A tryptophan on a strand of the target, flanked by a serine and a second tryptophan, lay against the first helix of a 63-residue minibinder. The target was a Halobacteria protein of the polyketide cyclase / dehydrase and lipid transport family, or possibly one domain of it.

Target sequence: MDRLVVDTVVYRPAEEVFTFLREFPGYANYSEYLERVDELDAEAGEQARYALRFSWWKLDYTARSVVTAVDEDERIEWELLGDFDAGGRWLVAERETPAGAPEWAETATAVRFEVEYAPETAHSGLVDLPRLVSLDWVIEKAKPLVEREARTVVERAAADLEGRARSVDLTVRTGADAADSAFPPEEKA

Starting binder: RRQHIDFPPDEEIDVAAFMILRMVYSDYMARNPGEEDSEDARLLTALVRAMDATYDEMVERNQ

Predicted structure:
């Protein structure tokens, strides 16, 4: 299993942040590429399922997911449906206000997005890479894009939660760096 | 004009990979103007061209 971990801090109470993260259809308001999120009909007792429609250029793609566990105000677990084996979680925890926090911040909430995936289940599209191109090389070329797009989405979401705009501190870890990932993250000087 | 195509589940991952690769290519070239002849740029271009061809075949199978 390979892993991607994204950490940030939001300066609102943990339960407000969690309530925001639980409203998945609203995610479409924050990303240019996520056109819509539909909650799929479920019978009583069934786990909630979602269709996430991504659109960019002339391409569109619908991911389907299921929420597999919810620990209120702390954790949301999810899995992708289909042949690609991927899943992950949101983690939310109140934390001490970090030294670099805005002066107006009264509370701080650590937020983590984790993705775990089995890259061997995604090989059909990437297996035919030219001999001079490795999957690791493609991932390295994607990292600046992922960091910049994640920052844009998080800044917009944080602005709505906090009521004012700011730059965000966002940490993206992959591979071995993601394996050493306590939550909440320990503050560094 | 953009067309919507419903790909079967076993091809959906290929569309996702292609979308990601095209985004990476577009971003790399925007960040690196004037470097179209660099080794990284040539490798990204070759990869995109190969996946464009694969995508065209997928479209034909599913129309």
């Amino acid at each position: 299993m390979d892993r991607l971990v994204v950490d940030t801090v939001v300066y609102r109470p943990a339960e407000e942040v969690f309530t925001f993260l639980r409203e998945f259809p609203g995610y479409a308001n924050y990303s240019e590429y996520l056109e819509r999120v539909d909650e799929l009909d479920a019978e009583a007792g069934e786990q909630a399922r979602y269709a996430l429609r991504f659109s960019w250029w002339k391409l569109d793609y619908t991911a389907r997911s299921v929420v597999t566990a919810v620990d209120e105000d702390e954790r949301i677990e999810w899995e992708l449906l289909g042949d690609f084996d991927a899943g992950g979680r949101w983690l939310v925890a109140e934390r001490e206000t970090p030294a670099g926090a805005p002066e107006w911040a009264e509370t701080a909430t650590a937020v983590r997005f984790e993705v775990e995936y089995a890259p061997e289940t995604a090989h059909s599209g990437l297996v035919d890479l030219p001999r001079l191109v490795s999957l690791d090389w493609v991932i390295e070329k994607a990292k600046p894009l992922v960091e910049r797009e994640a920052r844009t989405v998080v800044e917009r979401a944080a602005a709505d939660l906090e009521g004012r705009a700011r730059s965000v501190d966002l940490t993206v870890r992959t591979g071995a760096d993601a394996a050493d990932s306590a939550f909440p993250p320990e503050e560094k000087a | 004009r953009r067309q919507h195509i419903d790909f079967p589940p076993d091809e959906e991952i290929d569309v996702a990979a292609f979308m990601i690769l095209r985004m990476v290519y577009s971003d790399y070239m925007a960040r690196n103007p004037g470097e179209e002849d660099s080794e990284d740029a040539r490798l990204l271009t070759a990869l995109v061209r190969a996946m464009d061809a694969t995508y065209d075949e997928m479209v034909e199978r599913n129309q």

That tryptophan, W56, belonged to a stretch of the target from F54 to Y61 that mixed aromatic, aliphatic and charged side chains. The binder's first helix covered this stretch, while its second reached a nonpolar patch around target L129, V133 and W137. All structures and outcomes here were computed, and none was measured. Each round mutated the working design, meaning the best binder so far.

The first round changed D to E at position 10 and S to D at position 26. In this variant, the binder's predicted hold on the target was far stronger. Binder D26 formed a hydrogen bond with target W56, where serine had simply rested, and position 10 lost a faint contact with target D83. A better fit against W56 was a plausible cause, although neither mutation was tested alone. Both entered the working design.

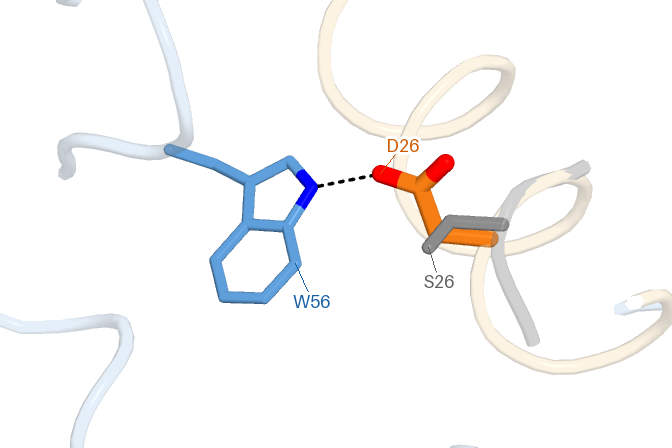
S to D at position 26 beside target W56, with the old side chain gray, the new one orange and target residues blue. These views use one predicted model apiece and draw its polar contacts as dashes; some don't hold up in repeat predictions, and the text doesn't count them.

Next came V to Y at position 15 and L to W at position 47. Against the working design, this variant was predicted to bind far more weakly, and it was dropped. Binder Y15 made fuller contact with target Y61, while W47 kept target P130 and V133 but lost L129. Either large ring may have fitted poorly where an aliphatic side chain had been.

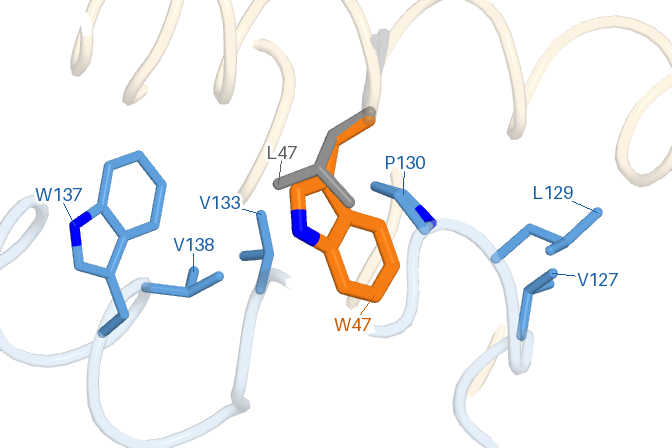
L to W at position 47, with target L129, P130, V133 and W137.

Introducing A to L at position 17 and M to A at position 19 decreased the predicted affinity, and neither was kept. Binder M19 had spanned target F54, S55, W56, L59, D60 and Y61, whereas alanine reached only L59. Binder L17 merely grazed target S124, and binder M23 lost target L145. Removing methionine's broad coverage was the likelier cause, though the pairing left this unproven.

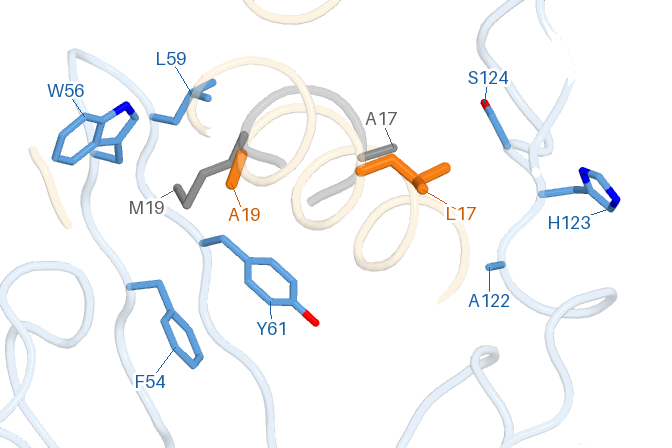
M to A at position 19 and A to L at position 17, with target F54, W56, L59, Y61 and S124.

With E to R at position 12, the computed affinity came out ahead of the working design's. The glutamate, early in the first helix, had only brushed target Y61. Arginine formed a salt bridge with target D83, which binder I13 now touched as well. A positive charge probably suited this acidic loop residue better than a negative one, and R12 was carried forward.

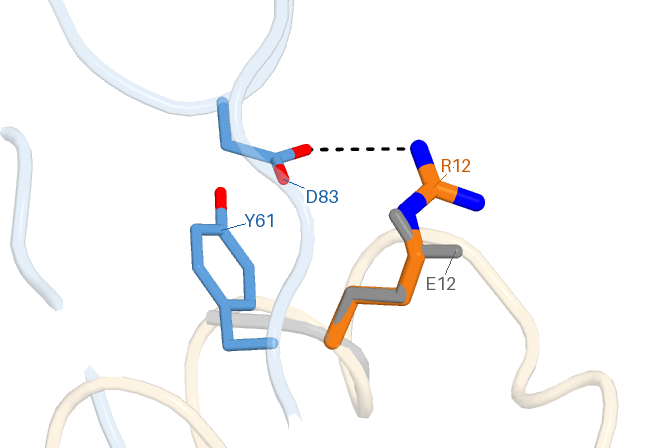
E to R at position 12, with target Y61 and D83.

After L to V at position 47, the modelled hold on the target was about the same. Both side chains met target V133, suggesting that a smaller aliphatic group could serve at this point on the second helix. The working design kept its leucine.

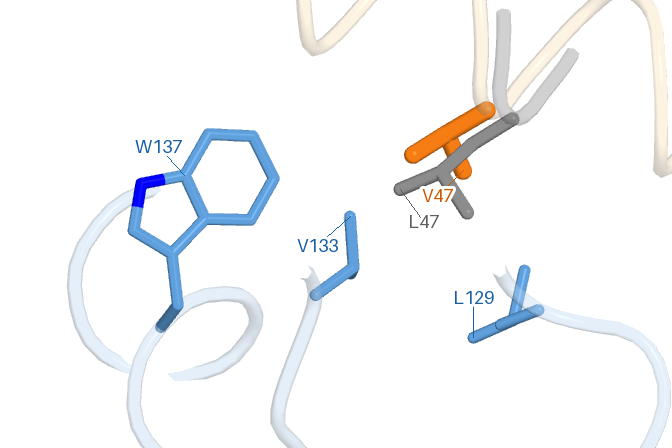
L to V at position 47, with target L129, V133 and W137.

The next round paired A to Q at position 17 with D to S at position 52. Variant and working design were predicted to bind about equally, so neither mutation was retained. Binder Q17 gained a hydrogen bond to the backbone of target A122, while S52 gave up a salt bridge to target K58 and most of the contact with W57. A gain may have offset a loss, or both may have mattered little.

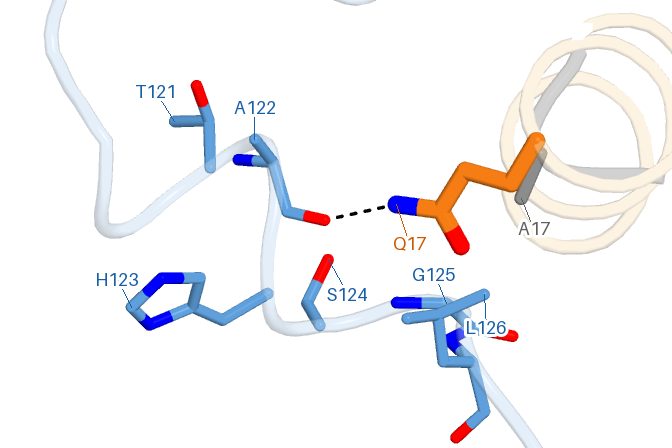
A to Q at position 17, beside target residues T121 to L126.

Introducing D to F at position 14 and D to E at position 52 increased the predicted affinity. Binder E52 preserved the contact with target W57 and the salt bridge to K58, and now also lay against that lysine. Binder F14 only skimmed target L126, but nearby binder F18 gained contact with target W57 and L59. Glutamate's longer reach or altered packing along the first helix could have been responsible. Both mutations joined the working design.

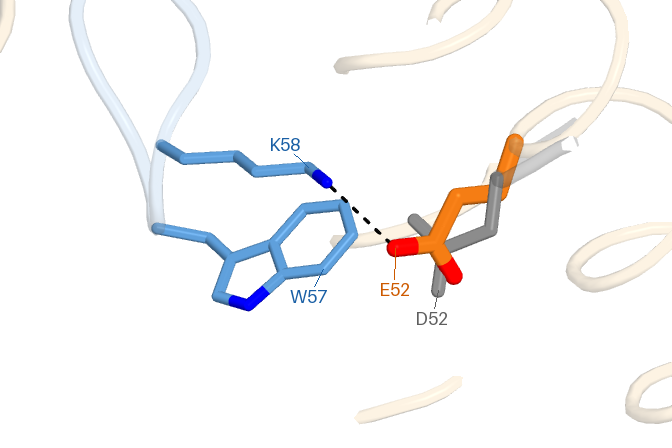
D to E at position 52, with target W57 and K58.

For R to Y at position 2 with A to L at position 16, the computed affinity came out about even, and the working design stood. From the binder's opening loop, R2 had made salt bridges to target E35 and D60 and hydrogen bonds to S55 and the W57 backbone. Tyrosine found no lasting partner. Binder L16 met target Y61 and F84, as alanine had. The contacts did not explain why so much could be lost at so little cost.

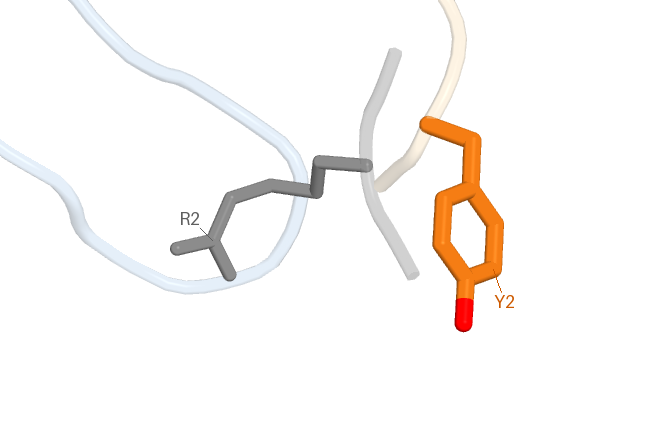
R to Y at position 2, with the old binder laid onto the new pose and no target residue near enough to draw.

With D to L at position 26, the binder's predicted hold was essentially unchanged. Leucine still leaned on target W56 but could not hydrogen-bond to it, and contacts shifted in the binder's opening loop. The hydrogen bond therefore seemed dispensable if a side chain of similar size covered the ring. Aspartate stayed.

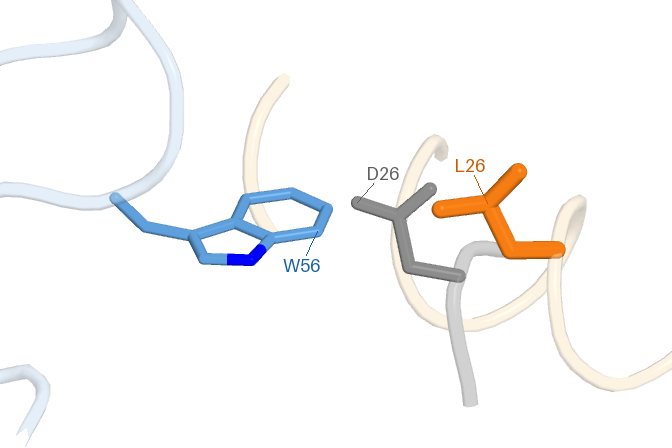
D to L at position 26, beside target W56.

A variant carrying F to I at position 14 and R to A at position 31 was predicted to bind more weakly than the working design and was set aside. Binder I14 settled against target G125, while A31 scarcely reached target R148, which arginine had contacted despite their like charges. Binder F18 also lost target W57. Lost packing around either site may have outweighed any relief of repulsion.

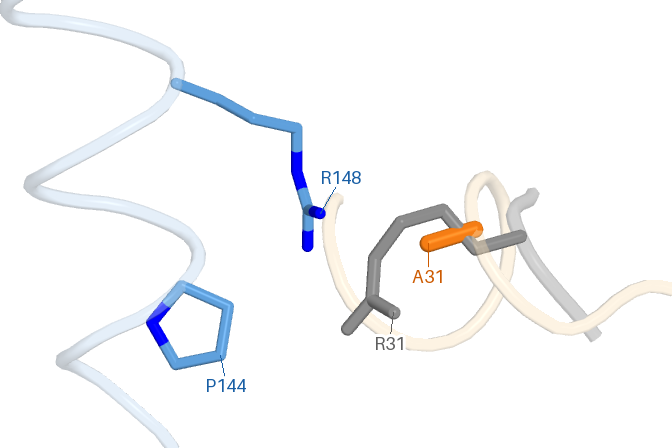
R to A at position 31, with target P144 and R148.

Introducing M to H at position 19 and R to V at position 22 sharply decreased the predicted affinity, and both were discarded. Histidine retained most of methionine's partners but lost target Y61. Valine kept target W57 and exchanged W56 for L59. A polar ring may have replaced a flexible, nonpolar chain poorly, or valine, which is short and less suited to helices, may have left W56 too exposed.

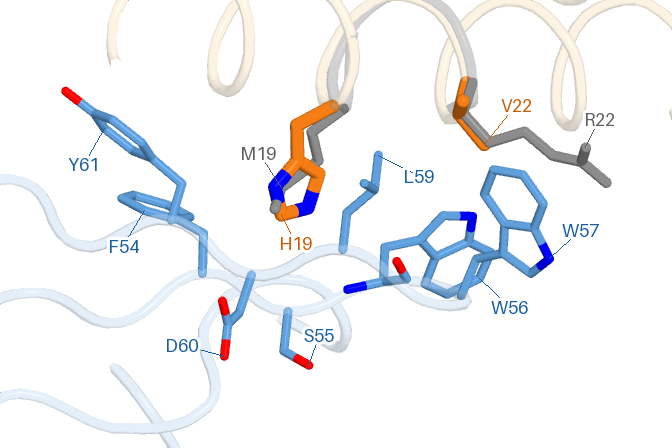
M to H at position 19 and R to V at position 22, with target F54, W56, W57, L59 and Y61.

The modelled affinity for M to I at position 23 with L to F at position 44 came out roughly level with the working design's. Binder I23 held target Y33 and W56 but lost L145, while F44 kept target W137 and added K141. These nonpolar replacements appeared tolerable together, but were not adopted.

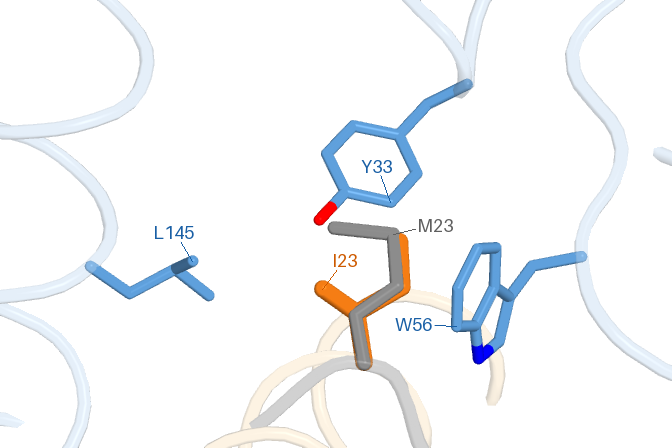
M to I at position 23, with target Y33, W56 and L145.

In the variant with F to Y at position 18 and D to E at position 26, the predicted hold was weaker, so the pair was dropped. Binder Y18 kept target W57 and L59, and E26 touched target W56 without the hydrogen bond. Leucine had lost that bond harmlessly, so other causes seemed likelier: the added hydroxyl, the longer charged chain, or the accompanying loss of the salt bridge from binder R12 to target D83.

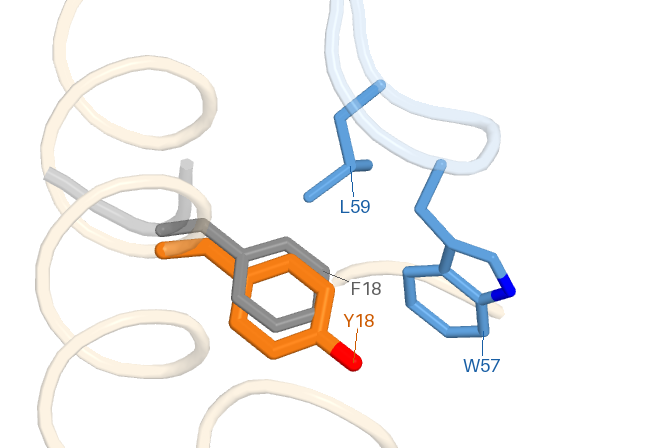
F to Y at position 18, with target W57 and L59.

Another round combined I to Q at position 13 with M to Y at position 23. This variant was expected to bind more weakly than the working design and was not kept. Binder Q13 hydrogen-bonded to the backbone of target D83, and Y23 to target E149, while losing target Y33. Polar groups must shed water to enter an interface, and the new bonds may not have repaid that cost.

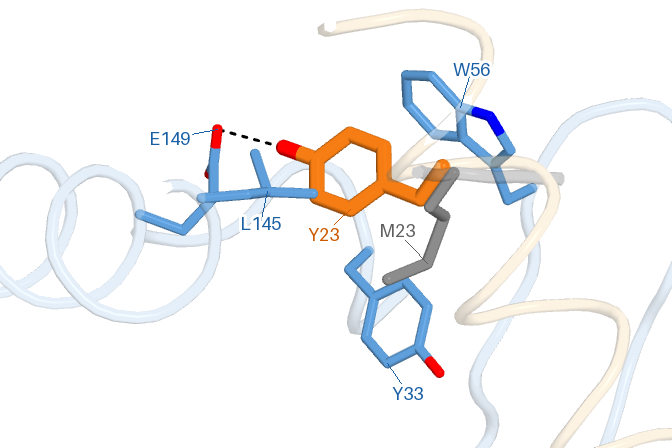
M to Y at position 23, with target Y33, W56, L145 and E149.

Introducing I to V at position 13 left the predicted affinity about where it was. Valine reached target D83 and F84 just as isoleucine did, so the extra carbon apparently contributed little. Isoleucine remained.

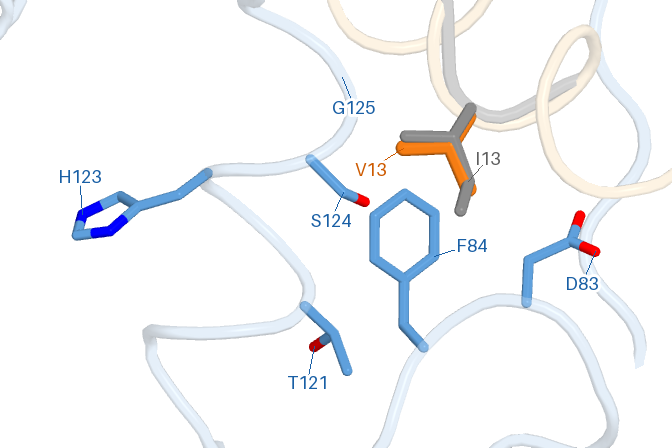
I to V at position 13, with target D83, F84 and S124.

With Q to E at position 3, the computed affinity came out about even. Glutamine in this binder loop had only glanced off target D60, and glutamate made no persistent contact, consistent with a peripheral position. The mutation was not taken up.

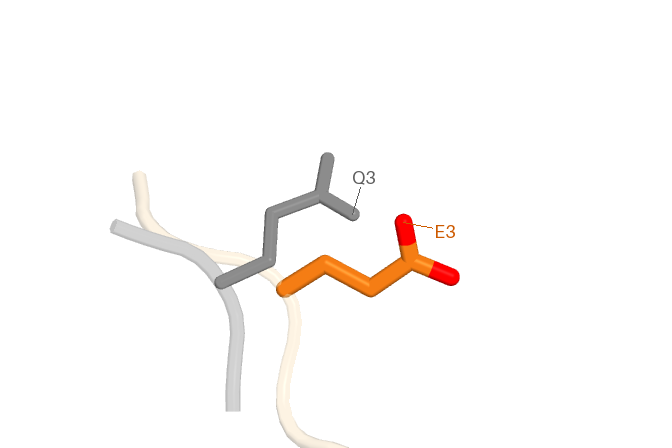
Q to E at position 3, with no target residue near enough to draw.

After T to R at position 54, the binder's modelled hold was much the same. Arginine reached from the second helix to form a salt bridge with target D128, where threonine had lacked a regular partner. Exposure to water may have limited the value of that bridge, and threonine stayed.

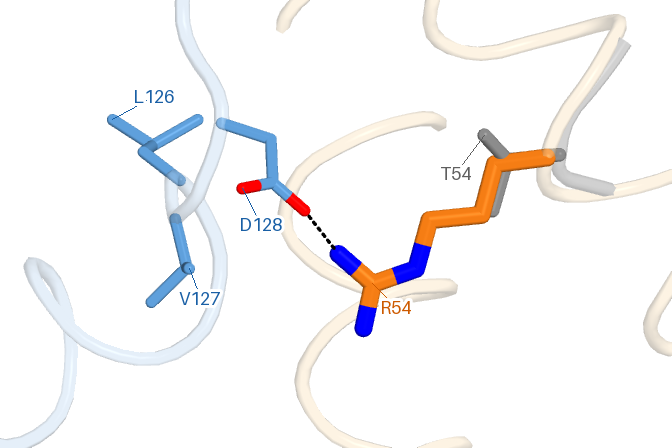
T to R at position 54, with target L126, V127 and D128.

The best design of the series carried E10, R12, F14, D26 and E52. It ranked far above the start, and its interface was predicted with confidence.

Final binder: RRQHIDFPPEERIFVAAFMILRMVYDDYMARNPGEEDSEDARLLTALVRAMEATYDEMVERNQ

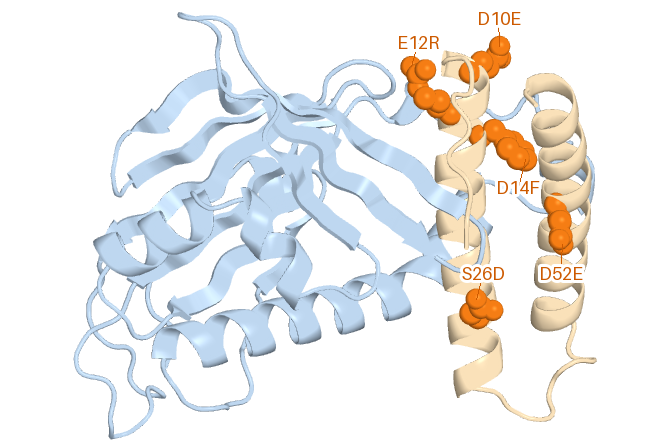
The whole final complex, with the target pale blue, the binder pale orange and side chains that differ from the start as orange spheres.

Overall, the predictions favored a largely nonpolar first helix laid across the target's W56 stretch. Binder M19 had the broadest reach, supported by F18 against target W57 and L59, the long R22 against both tryptophans, and methionine or isoleucine at position 23. Aspartate and leucine served about equally at binder position 26, as did isoleucine and valine at position 13. On the second helix, nonpolar side chains at positions 43, 44 and 47 covered the patch around target V133 and W137.

Around this core, the predictions favored arginine at binder position 12, opposite target D83, the only gain traced to a single mutation. They also favored glutamate at position 52, opposite target K58, in company with binder F14. They disfavored paired mutations that shortened M19 or made it polar, put large rings at positions 15 and 47, trimmed positions 14 and 31, placed polar groups at 13 and 23, or combined Y18 with E26. An added hydrogen bond or salt bridge did not by itself assure better predicted binding, and preserving the fit over the target's aromatic surface appeared the safer priority.